Side-chain swaps in an antibody against a DUF1488 family protein

The starting design was an antibody Fv, modelled with its heavy and light chains gathered around a loop and the flanking helices of a DUF1488 family protein from Xanthomonadaceae. Nobody measured binding here: every structure and outcome came from computational prediction.

The target sequence: MNAIFTGKGTETLEGYSFQVRFLGREIACLVSSEALQDIDPENRFNSAEQQFLANQRHFVDQAERTIIAAIPAAVRVA

The starting design: VH: EVQLQQSGAELVKPGASVKLSCTSSGFTFTRIYVQWVKQRPEEGLEWIGRIRPSNGKTKYDPKFQGKATITVDTSSNTAYLQLNSLTSEDTALYYCTRLRVLLDGLKKYWGQGTLVTVSA VL: DIQMTQSPASLSASVGETVTITCRASGNINNALSWFQQKQGKSPQLLVYSASRLADGVPSRFSGSGSGTQYSLKINSLQPEDFGTYYCQHKGNIIRTFGGGTKLEIK

A model of the two together, with the target as the first chain:
């Protein structure tokens, strides 16, 4: 049901790349530096990894919604 | 100069509701959330929740779900805290606070606090 | 849900002394921690954010440190204006959790 952060991630030039397990698959996700700071600007001077981990439930939930929206309708309906 | 001006002290009966206000001046960024904090003398500081003025989205500490409702009127740059079903445990000093993000740091502004006294 | 345990609950010290206040989190909080000072009758004021960064206008005799689950606020060479109550605050999962506070009094 819920996407789960696998613990695997890396800082990137544009933010933080992280892996979730969802629907039996491991899926790479990206959250931008802007999105990290928008959610919690009080953490903006921590590393991108620290900013992600501080609010990981929020970002993992957002990733789940994005993955669901990206599944083609033909795949879901069948 | 940045200021957060809060409404005056309230004396209210148990079971009633109260609505506190916090008006911001000197802020140039409307995306920065307004937060509310409760302080009882023996209990220290407790975070109640926050609202982002640009979209009205809120988040609450679970302890305050159903007790507190945070709203905002962006035209007057005013945030509100409504407290429902008041009991003696709600007697406290209530602060609003806002963050200003600077290029090289952070600055946090606090209102002067509003005392709510719940008395039979 | 992260709990913050702040110690000591109260502390007596003389002007000129160095003191350390600690906060322990029930889980890794990844430096998402602030320190606040509250003088009697005044609003709290931000001292430290991101575990170790001084807020604007805070004297350099204050310093924050720590990582993971353990964090400290150090005040070198206490001044008369430093007496009051200090709180740590964790900022994660969009919510905020304060420590119980440390009252710093004149010995």
């Amino acid at each position: 049901m819920n996407a789960i952060f696998t613990g695997k991630g890396t800082e990137t030039l544009e933010g933080y790349s992280f892996q979730v397990r969802f629907l039996g698959r491991e899926i790479a996700c990206l959250v931008s530096s802007e999105a990290l700071q928008d959610i919690d600007p009080e953490n903006r001077f921590n590393s991108a990894e620290q900013q992600f981990l501080a609010n990981q439930r929020h970002f993992v939930d957002q990733a789940e919604r994005t993955i669901i929206a990206a599944i083609p309708a033909a795949v879901r309906v069948a | 100069e940045v200021q957060l001006q809060q409404s005056g002290a309230e004396l209210v009966k148990p079971g009633a509701s109260v609505k506190l206000s916090c008006t911001s001046s000197g802020f140039t960024f409307t995306r920065i959330y307004v937060q509310w904090v409760k302080q009882r003398p023996e209990e220290g500081l407790e975070w109640i929740g926050r609202i982002r003025p640009s979209n009205g989205k809120t988040k609450y500490d679970p302890k305050f779900q159903g007790k507190a409702t945070i709203t905002v009127d962006t035209s007057s740059n005013t945030a509100y805290l409504q407290l429902n079903s008041l009991t003696s445990e709600d007697t406290a000093l209530y602060y609003c606070t806002r963050l200003r993000v600077l290029l090289d740091g952070l600055k946090k502004y606090w209102g002067q606090g509003t005392l709510v006294t719940v008395s039979a | 849900d992260i709990q913050m345990t702040q110690s000591p609950a109260s502390l007596s010290a003389s002007v000129g002394e160095t003191v350390t206040i600690t906060c322990r989190a029930s889980g890794n909080i990844n430096n998402a921690l602030s320190w606040f000072q509250q003088k009697q009758g005044k609003s709290p004021q931000l001292l430290v954010y991101s575990a170790s960064r001084l807020a604007d206008g805070v004297p350099s005799r204050f310093s924050g440190s720590g990582s993971g689950t353990q964090y400290s606020l150090k005040i070198n060479s206490l001044q008369p204006e430093d007496f009051g109550t200090y709180y740590c605050q964790h900022k994660g999962n969009i919510i905020r959790t304060f420590g119980g506070g440390t009252k710093l009094e004149i010995k």

Numbering ran sequentially along each chain, with antibody residues labelled heavy or light. At the centre sat the target's E42, salt-bridged to heavy K108 and light R96 and hydrogen-bonded to heavy Q35. On one side, heavy R50 and R52 held the target's I39 and D38. On the other, light CDR-L1 and CDR-L3 lay along the target helix spanning Q50 to H58. Both chains leaned against the target's F45.

1. The opening round tried light N93I, which ranked lower than the starting design, so the start remained the baseline, the best design so far. In CDR-L3, the asparagine had used its backbone to hydrogen-bond with the target's A54 and N55. With isoleucine, the complex could not be placed reliably. Its branched side chain may have disfavoured the loop shape behind those bonds.

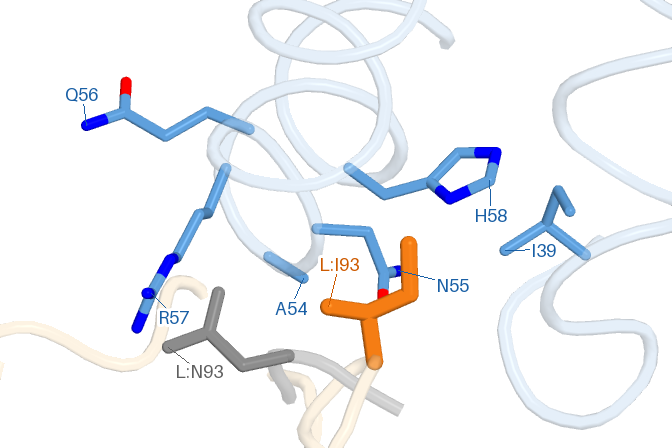
Light N93I near the target's A54 and N55, with the old side chain gray, the new one orange and target residues blue. Only one of the repeated predictions is pictured each time, with dashes for its possible hydrogen bonds; the text counts only contacts that most of the models share.

2. Light R53H together with light N93L was predicted to bind worse. The CDR-L2 arginine had rested against the target's F45, while the asparagine had bonded to its A54 and N55. No dependable pose emerged, and neither swap could be blamed alone.

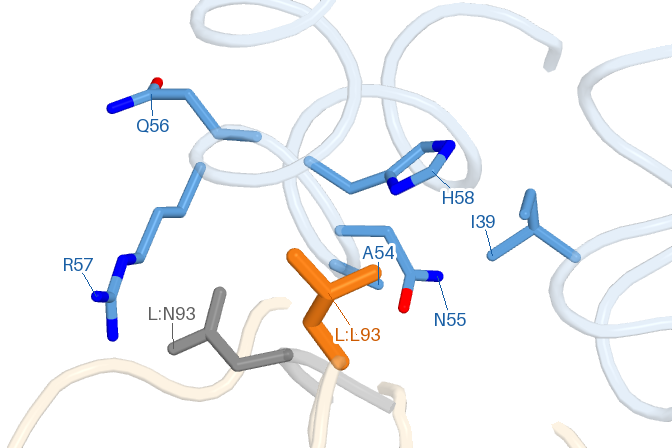
Light N93L beside the target's A54, N55 and H58.

3. Pairing heavy Q35V with light N93L gave a lower-ranked design. The CDR-H1 glutamine had hydrogen-bonded to the target's E42, which a valine side chain cannot do. That was a plausible cost, though the new contacts were uncertain and CDR-L3 had changed too.

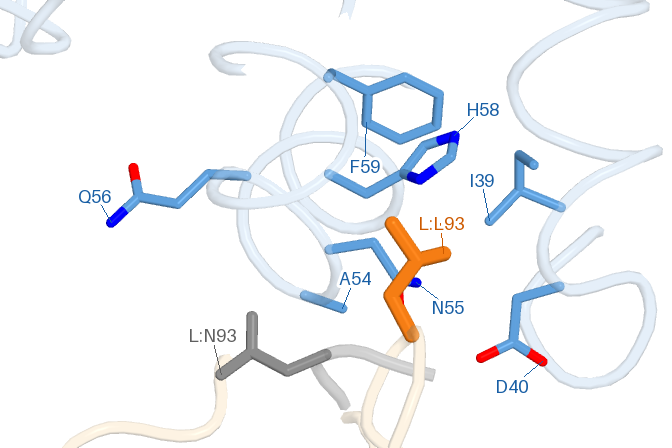
Light N93L, overlaid on the earlier pose, near the target's A54, N55 and F59.

4. With heavy Y33F and light N93G, the antibody was expected to be a weaker binder. The CDR-H1 ring that had covered the target's P41 lost its hydroxyl, and glycine may have loosened CDR-L3. Neither idea could be checked without a trustworthy pose.

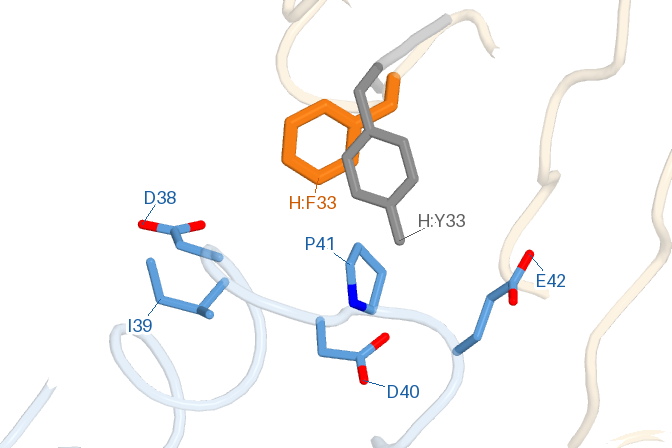
Heavy Y33F beside the target's D38 and P41.

5. Heavy G105F plus light R53N ranked below the baseline. The CDR-H3 glycine had only grazed the target's F45, whereas the arginine had lain against it. Adding bulk at one position and shortening the other may have spoiled that fit, but the new arrangement was unresolved.

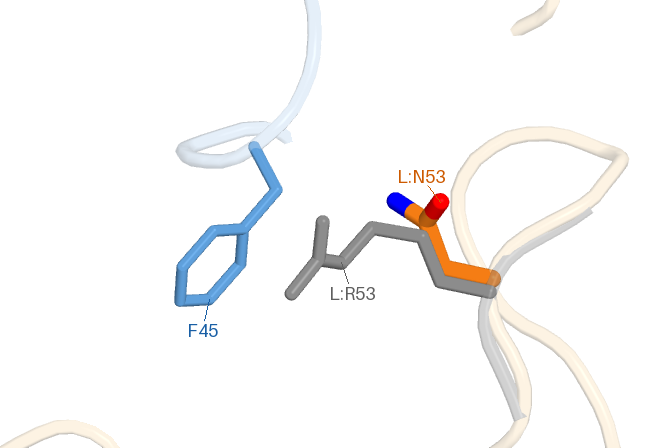
Light R53N, overlaid on the earlier pose, with the target's F45.

6. This round made the single swap light S50Y, and predicted binding worsened. The small CDR-L2 serine had sat just within reach of the target's E42, N43, F45 and N46. The variant found no convincing placement, perhaps because there was too little room for a ring.

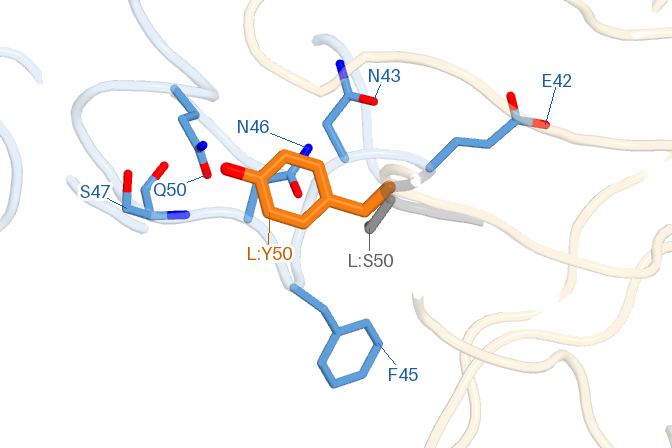
Light S50Y on the earlier pose, near the target's E42, N43, F45 and N46.

7. Heavy L102G and L106F, both in CDR-H3, together ranked lower. Heavy L102 had brushed the target's F45, and heavy L106 had pressed against its E42 and F45. Extra flexibility or crowding could have been responsible, but the pose was too uncertain to say.

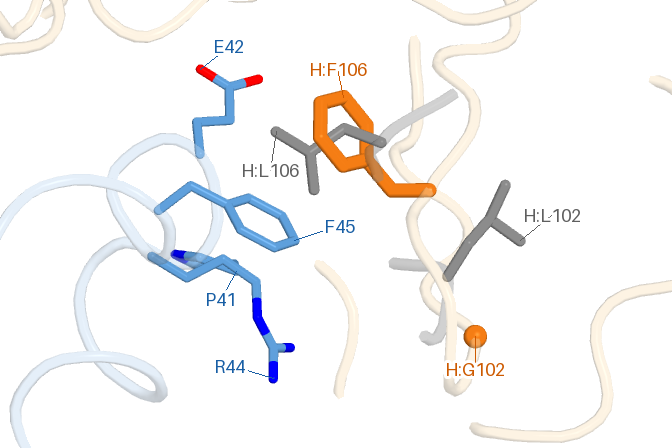
Heavy L102G and L106F on the earlier pose, near the target's E42 and F45.

8. Light R53Q, on its own, was predicted to bind worse. Arginine offers a long chain and a flat, charged tip, both suited to an aromatic neighbour like the target's F45. The shorter, neutral glutamine gave no reliable complex, suggesting that reach or charge mattered.

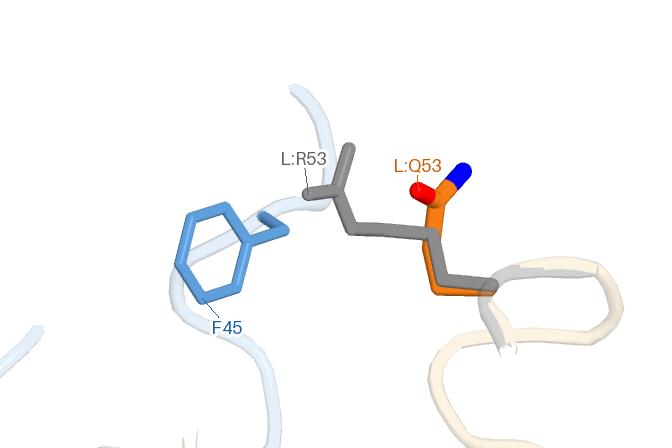
Light R53Q, superimposed on the earlier pose, beside the target's F45.

9. Heavy K108E was expected to make a weaker binder. The CDR-H3 lysine had formed a salt bridge with the target's E42. Although the glutamate's contacts could not be established, repulsion between the acids was the likely explanation.

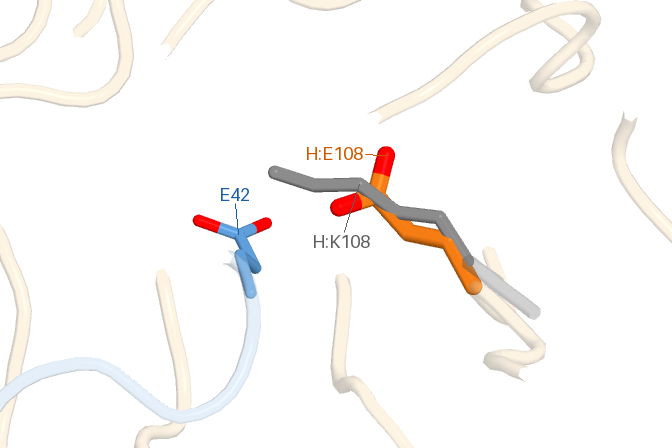
Heavy K108E with the target's E42.

10. Next came heavy G105T, which ranked lower. The glycine had scarcely met the target's F45, and the variant had no settled pose, so the contacts did not explain the result.

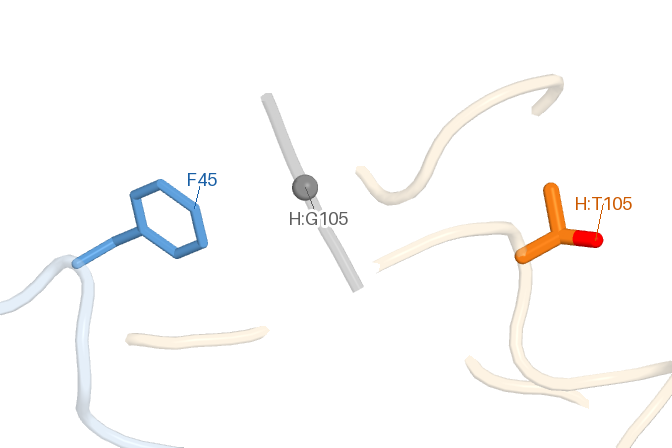
Heavy G105T on the earlier pose, near the target's F45.

11. For light N31H with light N93L, the prediction was worse binding. In CDR-L1, light N31 had made a backbone hydrogen bond to the target's N46 and rested on its Q50. Both loops along the target helix were thus altered, and the uncertain structure could not separate their effects.

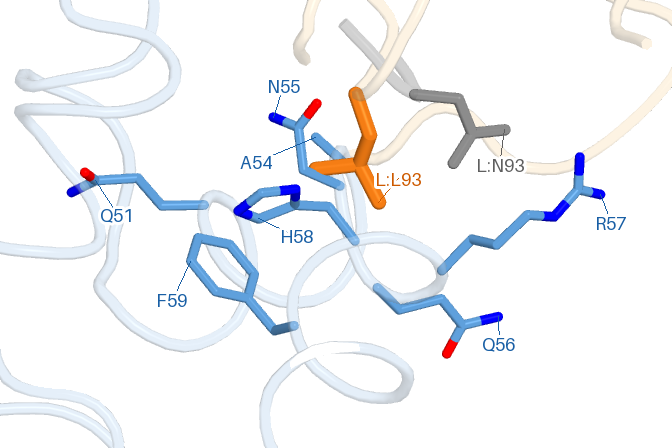
Light N93L, overlaid on the earlier pose, near the target's Q51, A54 and N55.

12. Light A32L combined with light N93D ranked lower. The CDR-L1 alanine had lightly touched the target's N43, N46 and A54. Leucine may have crowded them, or aspartate's charge may have unsettled CDR-L3, but no credible pose distinguished these possibilities.

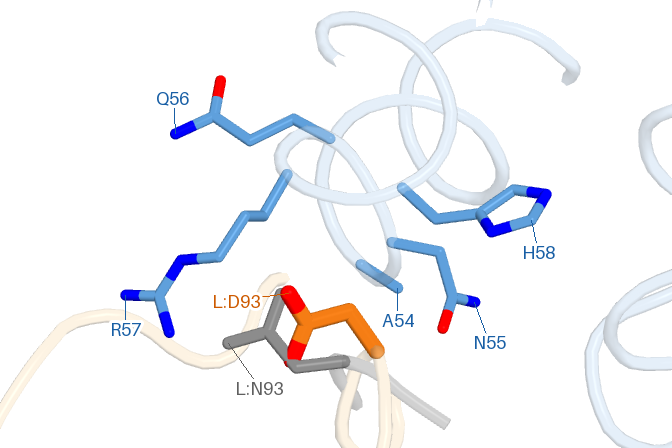
Light N93D on the earlier pose, beside the target's A54 through H58.

13. A design carrying light N31Y and light Q89H was predicted to bind worse. The asparagine had engaged the target's N46 and Q50, while the CDR-L3 glutamine had just reached its E42. Either new ring might have fitted poorly, though their contacts remained unknown.

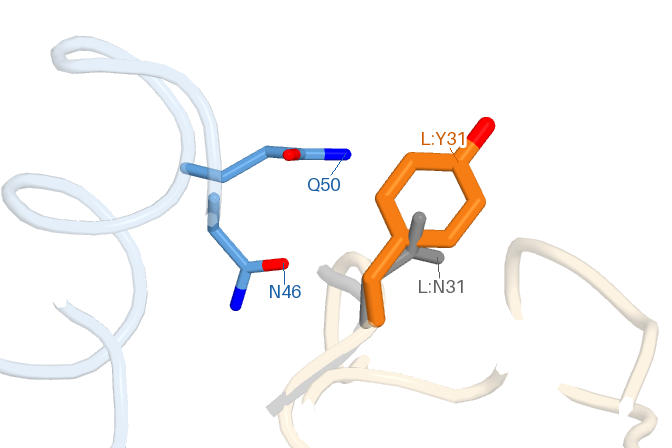
Light N31Y, superimposed on the earlier pose, with the target's N46 and Q50.

14. Heavy L106I and light N93T yielded an expected weaker binder. The leucine had lain against the target's E42 and F45, and the asparagine beside its A54 and N55. Both replacements branch close to the backbone and might have strained their loops, but there was no firm pose to inspect.

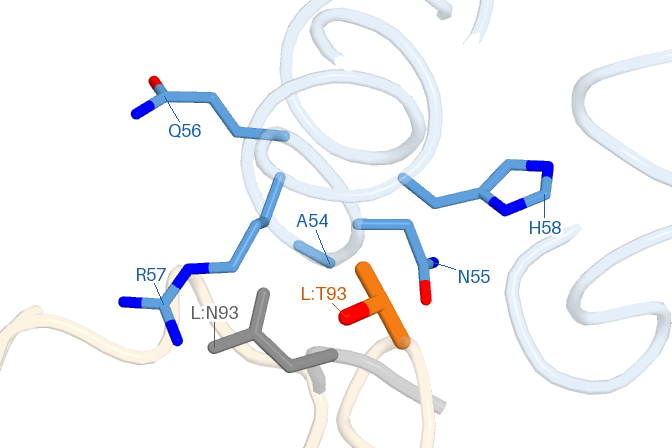
Light N93T near the target's A54 through H58.

15. Light R96L ranked lower, leaving the starting design still the baseline. The CDR-L3 arginine had formed salt bridges with the target's D40 and E42. Leucine could offer neither acid a countercharge, which probably explained why no reliable complex emerged.

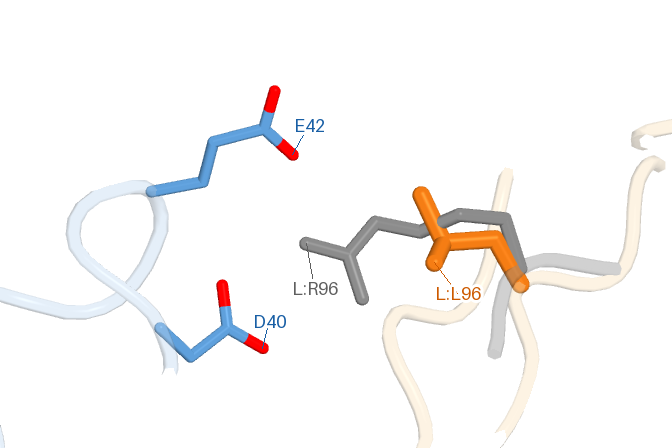
Light R96L on the earlier pose, with the target's D40 and E42.

16. Light N30Y was predicted to bind far better and became the baseline. The CDR-L1 asparagine had rested against the target's Q50 and L53. Tyrosine kept those contacts and added a hydrogen bond from its backbone to the target's N46. Its broad ring plausibly covered the helix surface better and seated the loop where that bond could form.

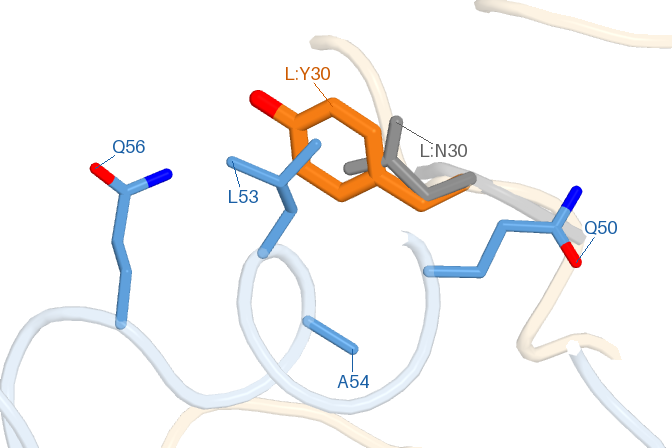
Light N30Y beside the target's Q50, L53 and A54.

17. Added to that baseline, heavy D104T ranked about the same and was not kept. Aspartate and threonine alike only skimmed the target's F45, suggesting that this CDR-H3 side chain contributed little to the interface.

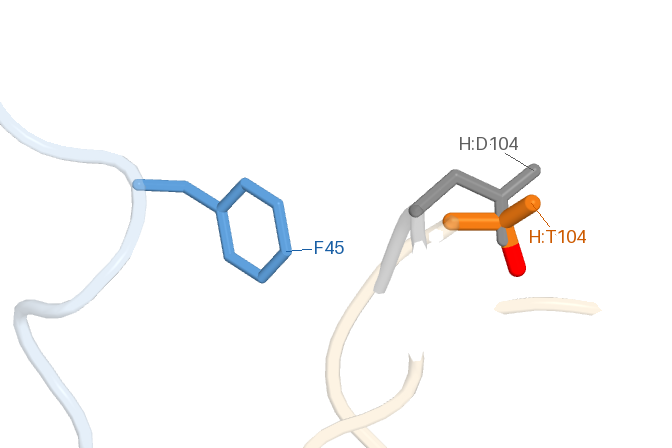
Heavy D104T near the target's F45.

18. Heavy L99V with heavy G105R ranked far higher, and both CDR-H3 swaps joined the baseline. The leucine had contacted the target's P41 and E42, and the smaller valine kept only E42. Meanwhile, the unchanged heavy V101 gained packing against the target's P41 and F45, hinting that the loop had resettled. The arginine, like the glycine before it, hardly reached the target's F45. Its charge might have suited this acidic site, but neither swap was tested alone, so the credit belonged to the pair.

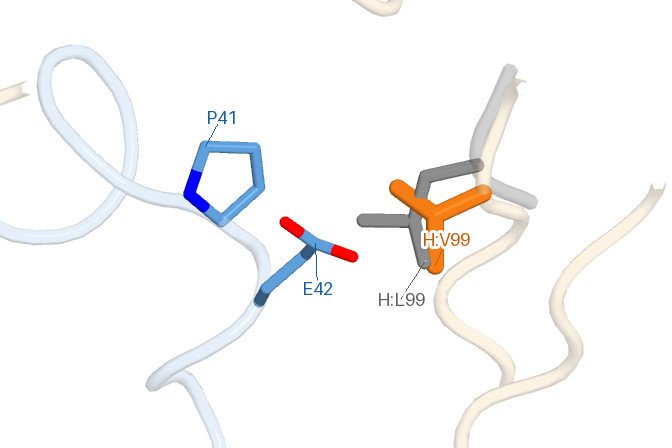
Heavy L99V beside the target's P41 and E42.

The best design overall therefore carried light N30Y, heavy L99V and heavy G105R. It ranked far above the start, and its interface was predicted with confidence.

The final design: VH: EVQLQQSGAELVKPGASVKLSCTSSGFTFTRIYVQWVKQRPEEGLEWIGRIRPSNGKTKYDPKFQGKATITVDTSSNTAYLQLNSLTSEDTALYYCTRVRVLLDRLKKYWGQGTLVTVSA VL: DIQMTQSPASLSASVGETVTITCRASGNIYNALSWFQQKQGKSPQLLVYSASRLADGVPSRFSGSGSGTQYSLKINSLQPEDFGTYYCQHKGNIIRTFGGGTKLEIK

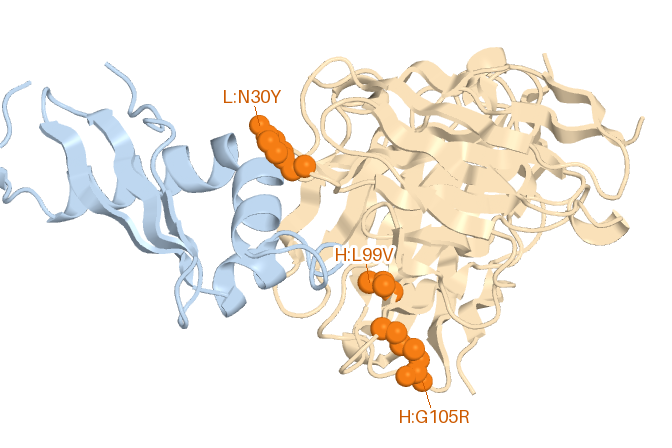
The final complex, with the target pale blue, the antibody pale orange and the side chains changed from the start as orange spheres.

What the predictions favoured for this target was, first, positive and polar partners for its acidic stretch: heavy K108 and Q35 at the target's E42, light R96 at its D40 and E42, and heavy R52 at its D38. Around the target's P41 and F45 they favoured close packing from heavy Y33 and V101 and light Y49 and R53, with a compact valine at heavy 99 paired with arginine at heavy 105. Along the target helix, they preferred tyrosine at light 30 over Q50, L53 and A54, while light I94 supplied hydrophobic packing and light N93 made backbone hydrogen bonds.

The predictions argued against removing or reversing the positive charges near the target's E42, shortening light R53, or putting a large ring at light 50. Every design that replaced light N93 also ranked lower, although only isoleucine was tried alone: even a residue that met the target through its backbone appeared to need a suitable side chain.